Mutating a minibinder against the KH-like domain of GTPase Der

The target was the KH-like domain of GTPase Der from Actinobacillus pleuropneumoniae serotype 3.

Target sequence: QKTSTSMLTRILRMAADEHQPPLVNGRRVKLKYAHPGGYNPPIIVIHGNQVEKLADSYKRYLSNYFRKSLKIIGSPIRIQFQEGN

Starting binder sequence: DLIVTLGEYEVTIRLDEVEDEDEDETFIMFLAVLRVPADADVAALRASIHQLARDLGYEVVLNEQGKAKAEYLDLEPDPSGKYRTLHLSFLVRR

Co-folded model of the target and the binder:
Amino acid sequence: QKTSTSMLTRILRMAADEHQPPLVNGRRVKLKYAHPGGYNPPIIVIHGNQVEKLADSYKRYLSNYFRKSLKIIGSPIRIQFQEGN
Amino acid sequence: DLIVTLGEYEVTIRLDEVEDEDEDETFIMFLAVLRVPADADVAALRASIHQLARDLGYEVVLNEQGKAKAEYLDLEPDPSGKYRTLHLSFLVRR
């Protein structure tokens, strides 16, 4: 089953709700949308403000959250963060 | 998925609703996928796909810089090297 923008964005919002991103330079990181990207490997694209400045630990948290939520086992998945509106 | 002919290309289109919490508005993510020659003019294809969205009755949502909001563009080469799969997505409203 192909993932949808609405499903991926919901997962993203649940992840942020459970563990909010840390502040970057005293300003809140905003995670806005997630949608599918390229297929090989499967890419999940996350758009937001200051996302390129997220700590590596938080990026790993998101990656693990998506893998668990999508029940991905043994397959590569790549998460790509894209800065901006 | 919707499949539409754009010139010589077959474009696969997905339309997924997405809520923008900042603007308190529901947009639609327009996701286009098409196979193109490796030497295709990507900028021209991008413009043509934006126009395809308009022709289908959608308004391309623009950011503060006048560019398509939340735009993502990726090119995956195929094993032959003669073609690439173009992925282009951006926000639209109806």

All structures and binding effects described here were inferred by computation rather than observed.

The p.Ala70Thr, p.Ser89His variant of the binder was predicted to lose a great deal of affinity. In a loop, Thr70 lay against target Tyr33 and His47, as alanine had. On strand 5, where serine had only grazed target His35, His89 packed against it and hydrogen-bonded to both it and the Pro36 backbone. However, binder Tyr72 lost its hydrogen bond to the backbone of target Gly38. Extra bulk at either site may have disturbed the fit, and the starting sequence remained the working design.

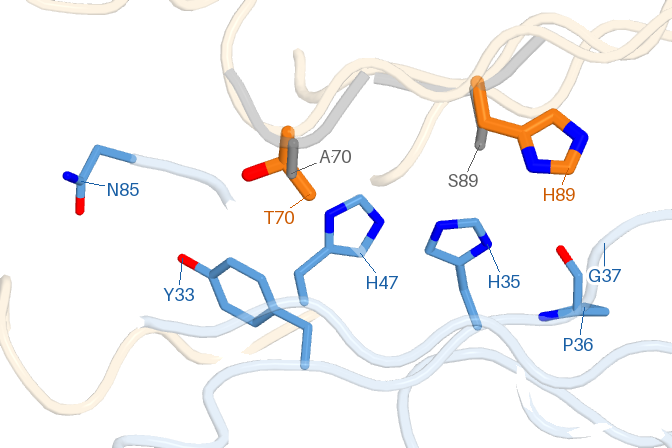
The p.Ala70Thr and p.Ser89His sites near target Tyr33, His35, Pro36 and His47, with old side chains gray, new ones orange and target residues blue. Each close-up shows one of several predicted models, with close polar atoms joined by dashes; the discussion ignores those that don't recur across predictions.

For this binder, p.Tyr72Phe greatly hindered predicted binding and was rejected. The strand 4 ring still covered target His35, Gly37 and Val45 and now reached Gln80 and Gln82, but without its hydroxyl it could not bond to the target backbone at Gly38. That polar anchor apparently mattered more than the added packing.

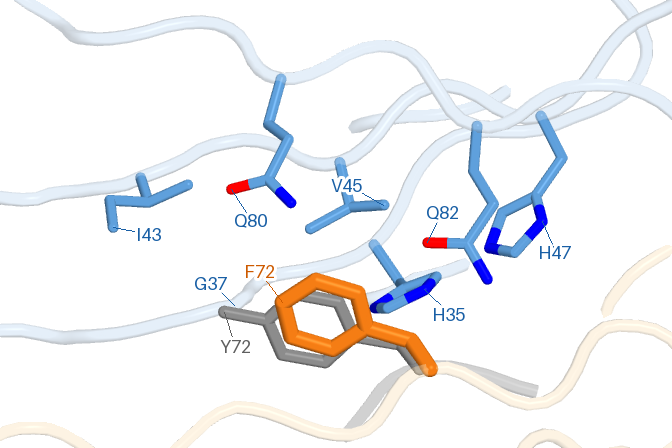
The p.Tyr72Phe site among target His35, Gly37, Val45, Gln80 and Gln82.

With p.Val33Tyr in place, the binder was expected to hold the target more loosely, so valine stayed. This strand 3 residue had rested against target Tyr39, and the new tyrosine kept that contact while adding a hydrogen bond to it. The contacts did not explain the decline.

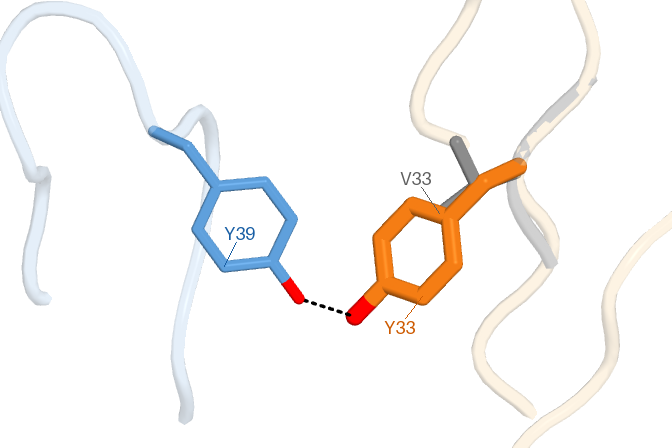
The binder's p.Val33Tyr site beside target Tyr39.

Between the working design and the p.Met29Gln, p.Asp74Leu mutant, the better predicted binder was the working design. Gln29, on strand 3, preserved methionine's packing against target Thr5 and His35 and hydrogen-bonded to both. Leu74, on strand 4, hardly reached the target, much like aspartate. Meanwhile, binder Asp16 lost its hydrogen bonds to target Thr5. Burying a polar amide may have cost more than it returned, although neither mutation was tested alone.

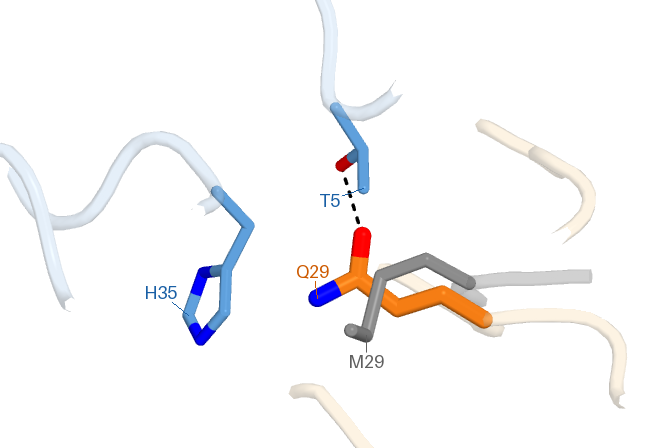
The p.Met29Gln site beside target Thr5 and His35.

Modelled in complex with the target, the p.Asp74His mutant seemed a stronger binder, and it became the working design. Aspartate had only brushed target Gly38 and Ile43, whereas histidine packed against Ile43. Nearby, binder Tyr72 gained a hydrogen bond to target Gln80. A largely neutral ring probably suited the hydrophobic isoleucine better than a carboxylate did.

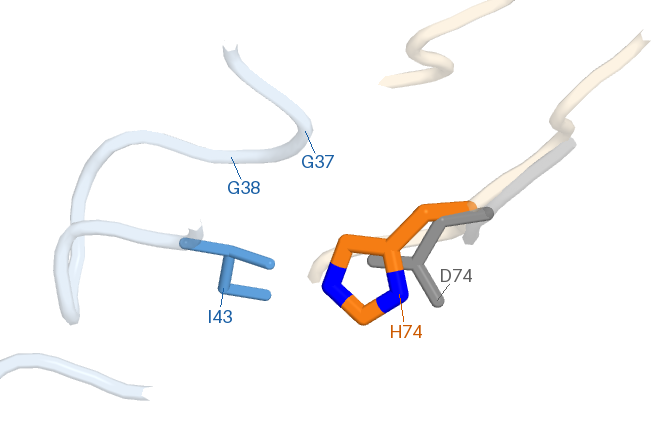
The p.Asp74His site near target Gly37, Gly38 and Ile43.

The p.His74Met, p.Glu76Ile variant lost predicted affinity and was set aside. Met74 gave up the packing against target Ile43. Further along strand 4, Glu76 had lain against target Asn40 and bonded to its backbone, whereas isoleucine, with no polar group in its side chain, simply rested on target Gly38. Either loss could have been responsible.

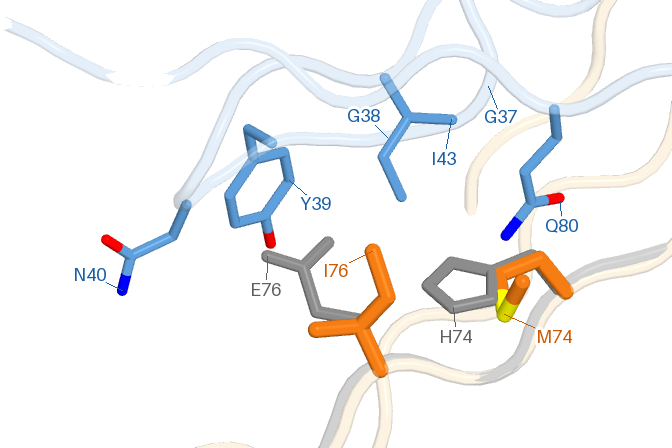
The p.His74Met and p.Glu76Ile sites near target Gly37, Gly38, Asn40, Ile43 and Gln80.

In the model, p.Asp20Ala hindered binding, and it was not kept. Asp20, on strand 2, had made only glancing contact with target Lys32 and Tyr33, and alanine just skimmed Tyr33. Binder Glu21 switched its salt bridge from target Lys30 to Lys32. A negative charge near these lysines may have been useful even without close contact.

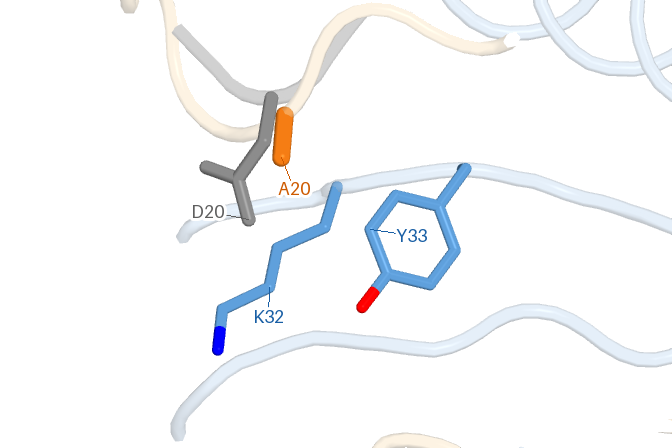
The p.Asp20Ala site beside target Lys32 and Tyr33.

Once p.Glu19Asp and p.Ala70Gly were introduced, the binder was predicted to bind slightly more tightly, and both were carried forward. On strand 2, Asp19 kept the hydrogen bond that glutamate's backbone had made to target Arg13. Gly70 exchanged alanine's packing against target Tyr33 for faint contacts with Tyr33, His47, Gln82 and Asn85. Glycine may have let the loop settle more comfortably, but the gain could not be assigned to one mutation.

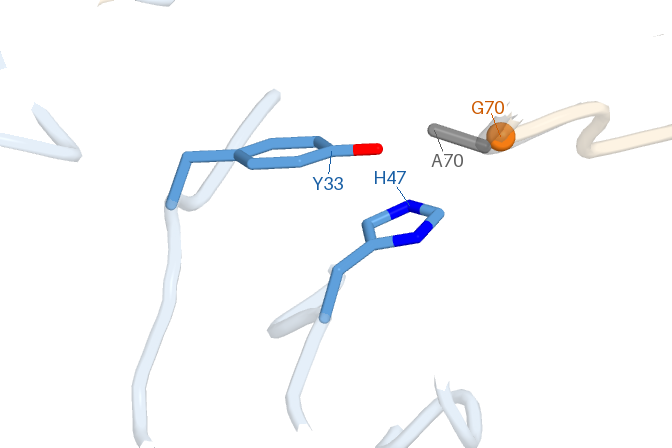
The p.Ala70Gly site beside target Tyr33 and His47.

Of the working design and the p.Gly70Leu mutant, the better predicted binder was the working design, by a wide margin. Leucine pressed against target Tyr33, His47 and Asn85, which glycine had scarcely met, while binder Asp19 and Glu21 lost contacts with target Arg13. Like the earlier mutant containing Thr70, this suggested that the loop had little room for a side chain.

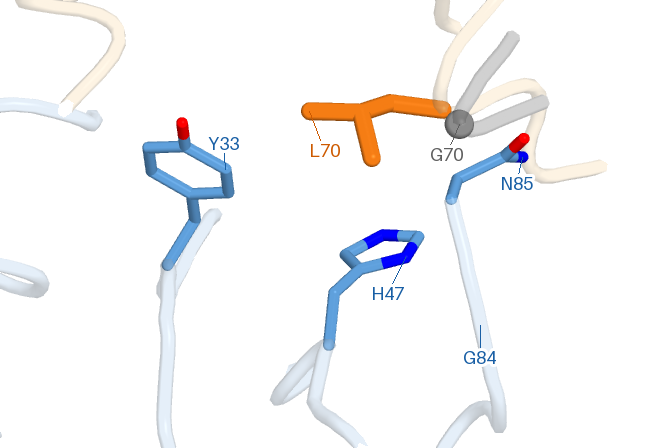
The p.Gly70Leu site among target Tyr33, His47, Gly84 and Asn85.

The p.Arg14Gln mutant, modelled on the target, appeared to be a stronger binder and became the working design. Arg14, on strand 2, had hydrogen-bonded to the backbone of target Thr3, whereas glutamine only brushed Thr3, Ser4 and Thr5. Elsewhere, contacts with target Arg13 were lost, but binder Asp16 gained a hydrogen bond to target Ser6, and binder Asp22 gained a salt bridge to target Lys32 and a hydrogen bond to Asn49. The benefit may have come from this rearrangement, or from removing a positive charge near target Lys2.

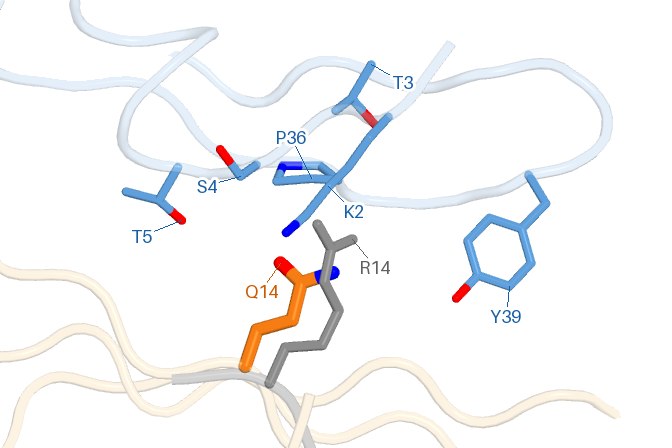
The p.Arg14Gln site near target Lys2, Thr3, Ser4 and Thr5.

The p.Leu31Ile variant was computed to lose a little affinity and was dropped. From strand 3, leucine had reached both target His35 and Pro36, but isoleucine retained only Pro36. Binder Tyr72 also lost its hydrogen bond to the target backbone, by then at Gly37. Branching closer to the main chain perhaps fitted this site less well.

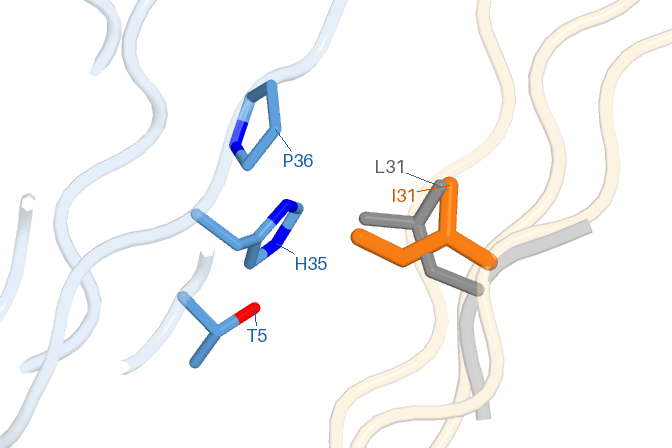
The p.Leu31Ile site near target Thr5, His35 and Pro36.

Together, p.Leu62Glu and p.His87Tyr hindered predicted binding, and neither was retained. Loop position 62 had no lasting contact with the target in either form. On strand 5, Tyr87 covered target Gly37, Gly38 and Tyr39 as histidine had, but binder Val33 lost its packing against target Tyr39, and binder Glu76 lost its bond to that residue's backbone. The larger ring may have unsettled its neighbours, though an indirect effect of Glu62 remained possible.

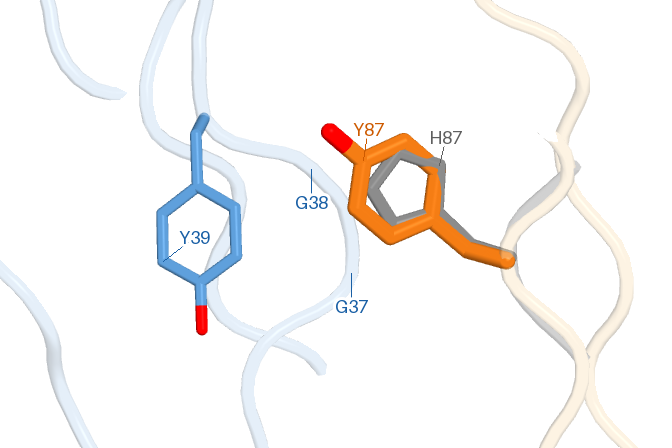
The p.His87Tyr site beside target Gly37, Gly38 and Tyr39.

With p.His74Tyr, the binder was expected to bind about as before, so histidine stayed. Tyrosine packed against target Ile43 just as histidine had, although a few packing contacts elsewhere disappeared. Either flat ring seemed able to serve this hydrophobic spot.

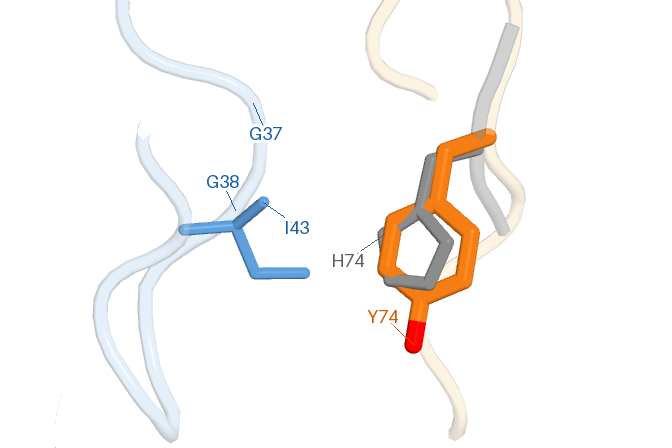
The p.His74Tyr site near target Gly37, Gly38 and Ile43.

Between the working design and the p.Leu31Met, p.His87Phe mutant, neither was clearly the better predicted binder, and the working design was kept. Met31 held on to target Pro36 but not His35, while Phe87 reproduced histidine's packing along target Gly37, Gly38 and Tyr39. Unless the two effects cancelled, position 87 did not appear to need histidine's ring nitrogens.

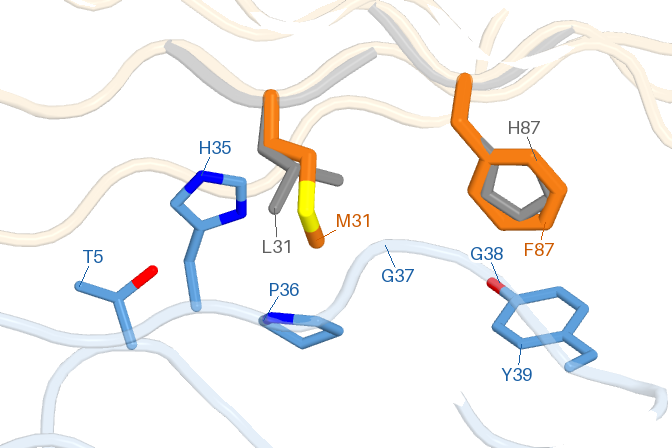
The p.Leu31Met and p.His87Phe sites along target His35, Pro36, Gly37, Gly38 and Tyr39.

In the modelled complex, the p.Ser89Leu mutant seemed a weaker binder, and it was discarded. Leucine packed against target His35, which serine had hardly reached, but binder Met29 lost its own contact with that histidine. As may have happened with His89, a larger side chain probably crowded an already occupied surface.

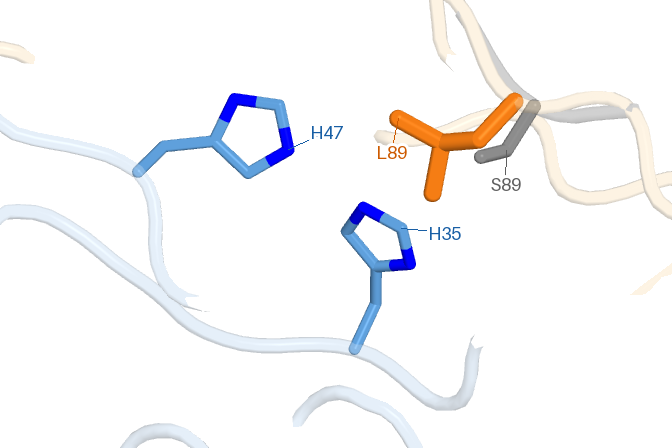
The p.Ser89Leu site beside target His35 and His47.

The p.Leu31Met, p.Gly70Ala variant lost a little predicted affinity and was not carried forward. Met31 again kept only target Pro36. Where glycine had made faint contacts, Ala70 formed a backbone-to-backbone hydrogen bond with target Asn85, but binder Leu91 came away from target Tyr33. The result fitted a preference for glycine at position 70 without isolating it.

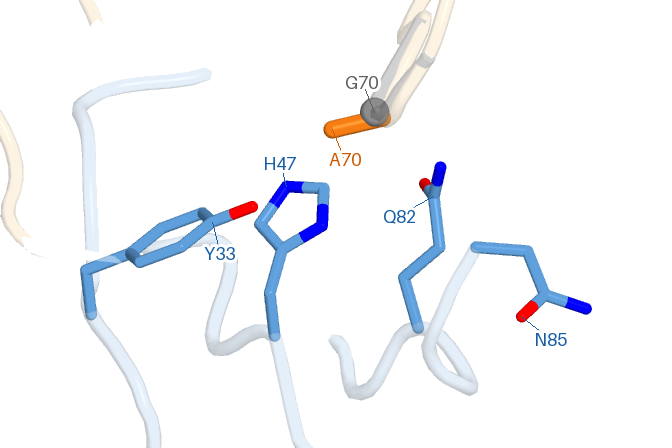
The p.Gly70Ala site among target Tyr33, His47, Gln82 and Asn85.

For this binder, p.Glu76Gln with p.His87Tyr was predicted to hinder binding, and the pair was rejected. Glu76 had packed against target Tyr39 and Asn40 and hydrogen-bonded to their backbones, whereas glutamine merely grazed Asn40. Tyr87 kept histidine's contacts. A carboxylate is a good partner for backbone NH groups, so its loss plausibly mattered, but Tyr87 had also appeared in an earlier unfavorable mutant.

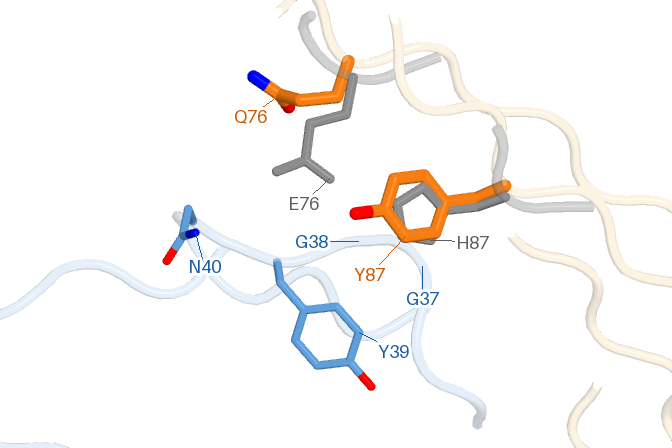
The p.Glu76Gln and p.His87Tyr sites near target Gly37, Gly38, Tyr39 and Asn40.

The best design overall therefore carried p.Arg14Gln, p.Glu19Asp, p.Ala70Gly and p.Asp74His. It was predicted to bind far better than the starting design, and its interface was modelled with confidence.

Final binder sequence: DLIVTLGEYEVTIQLDEVDDEDEDETFIMFLAVLRVPADADVAALRASIHQLARDLGYEVVLNEQGKAKGEYLHLEPDPSGKYRTLHLSFLVRR

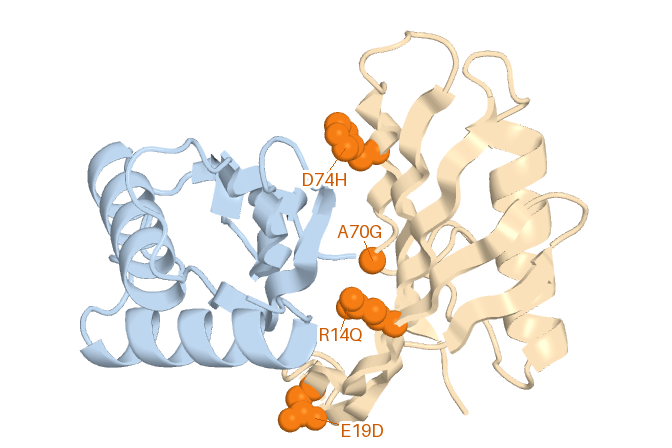
The final complex, with the target pale blue, the binder pale orange and the side chains that differ from the start as orange spheres.

The predictions favored a binder that covered the target from Tyr33 to Asn40 with well-fitted side chains and hydrogen-bonded to its exposed backbone. Binder Tyr72, through its hydroxyl, and Glu76, through its carboxylate, supplied those bonds. Binder Val18, Met29, Leu31, Val33 and Leu91 provided hydrophobic packing, joined by histidine or tyrosine at position 74 against target Ile43, and histidine or perhaps phenylalanine at 87 over target Gly37 to Tyr39. At the edges, the models favored acidic binder residues at 20 to 22 facing target Lys30 and Lys32, and glutamine over arginine at 14, with binder Asp16 bonding to target Thr5 and Ser6.

They also favored keeping two binder positions small, with glycine at 70 and serine at 89. The changes to avoid were added bulk at those positions or at 33, removal of the Tyr72 hydroxyl or the Asp20 charge and, more mildly, isoleucine at 31. Glutamine at 29, tyrosine at 87 and replacements of Glu76 were disfavored too, though only on the evidence of double mutants.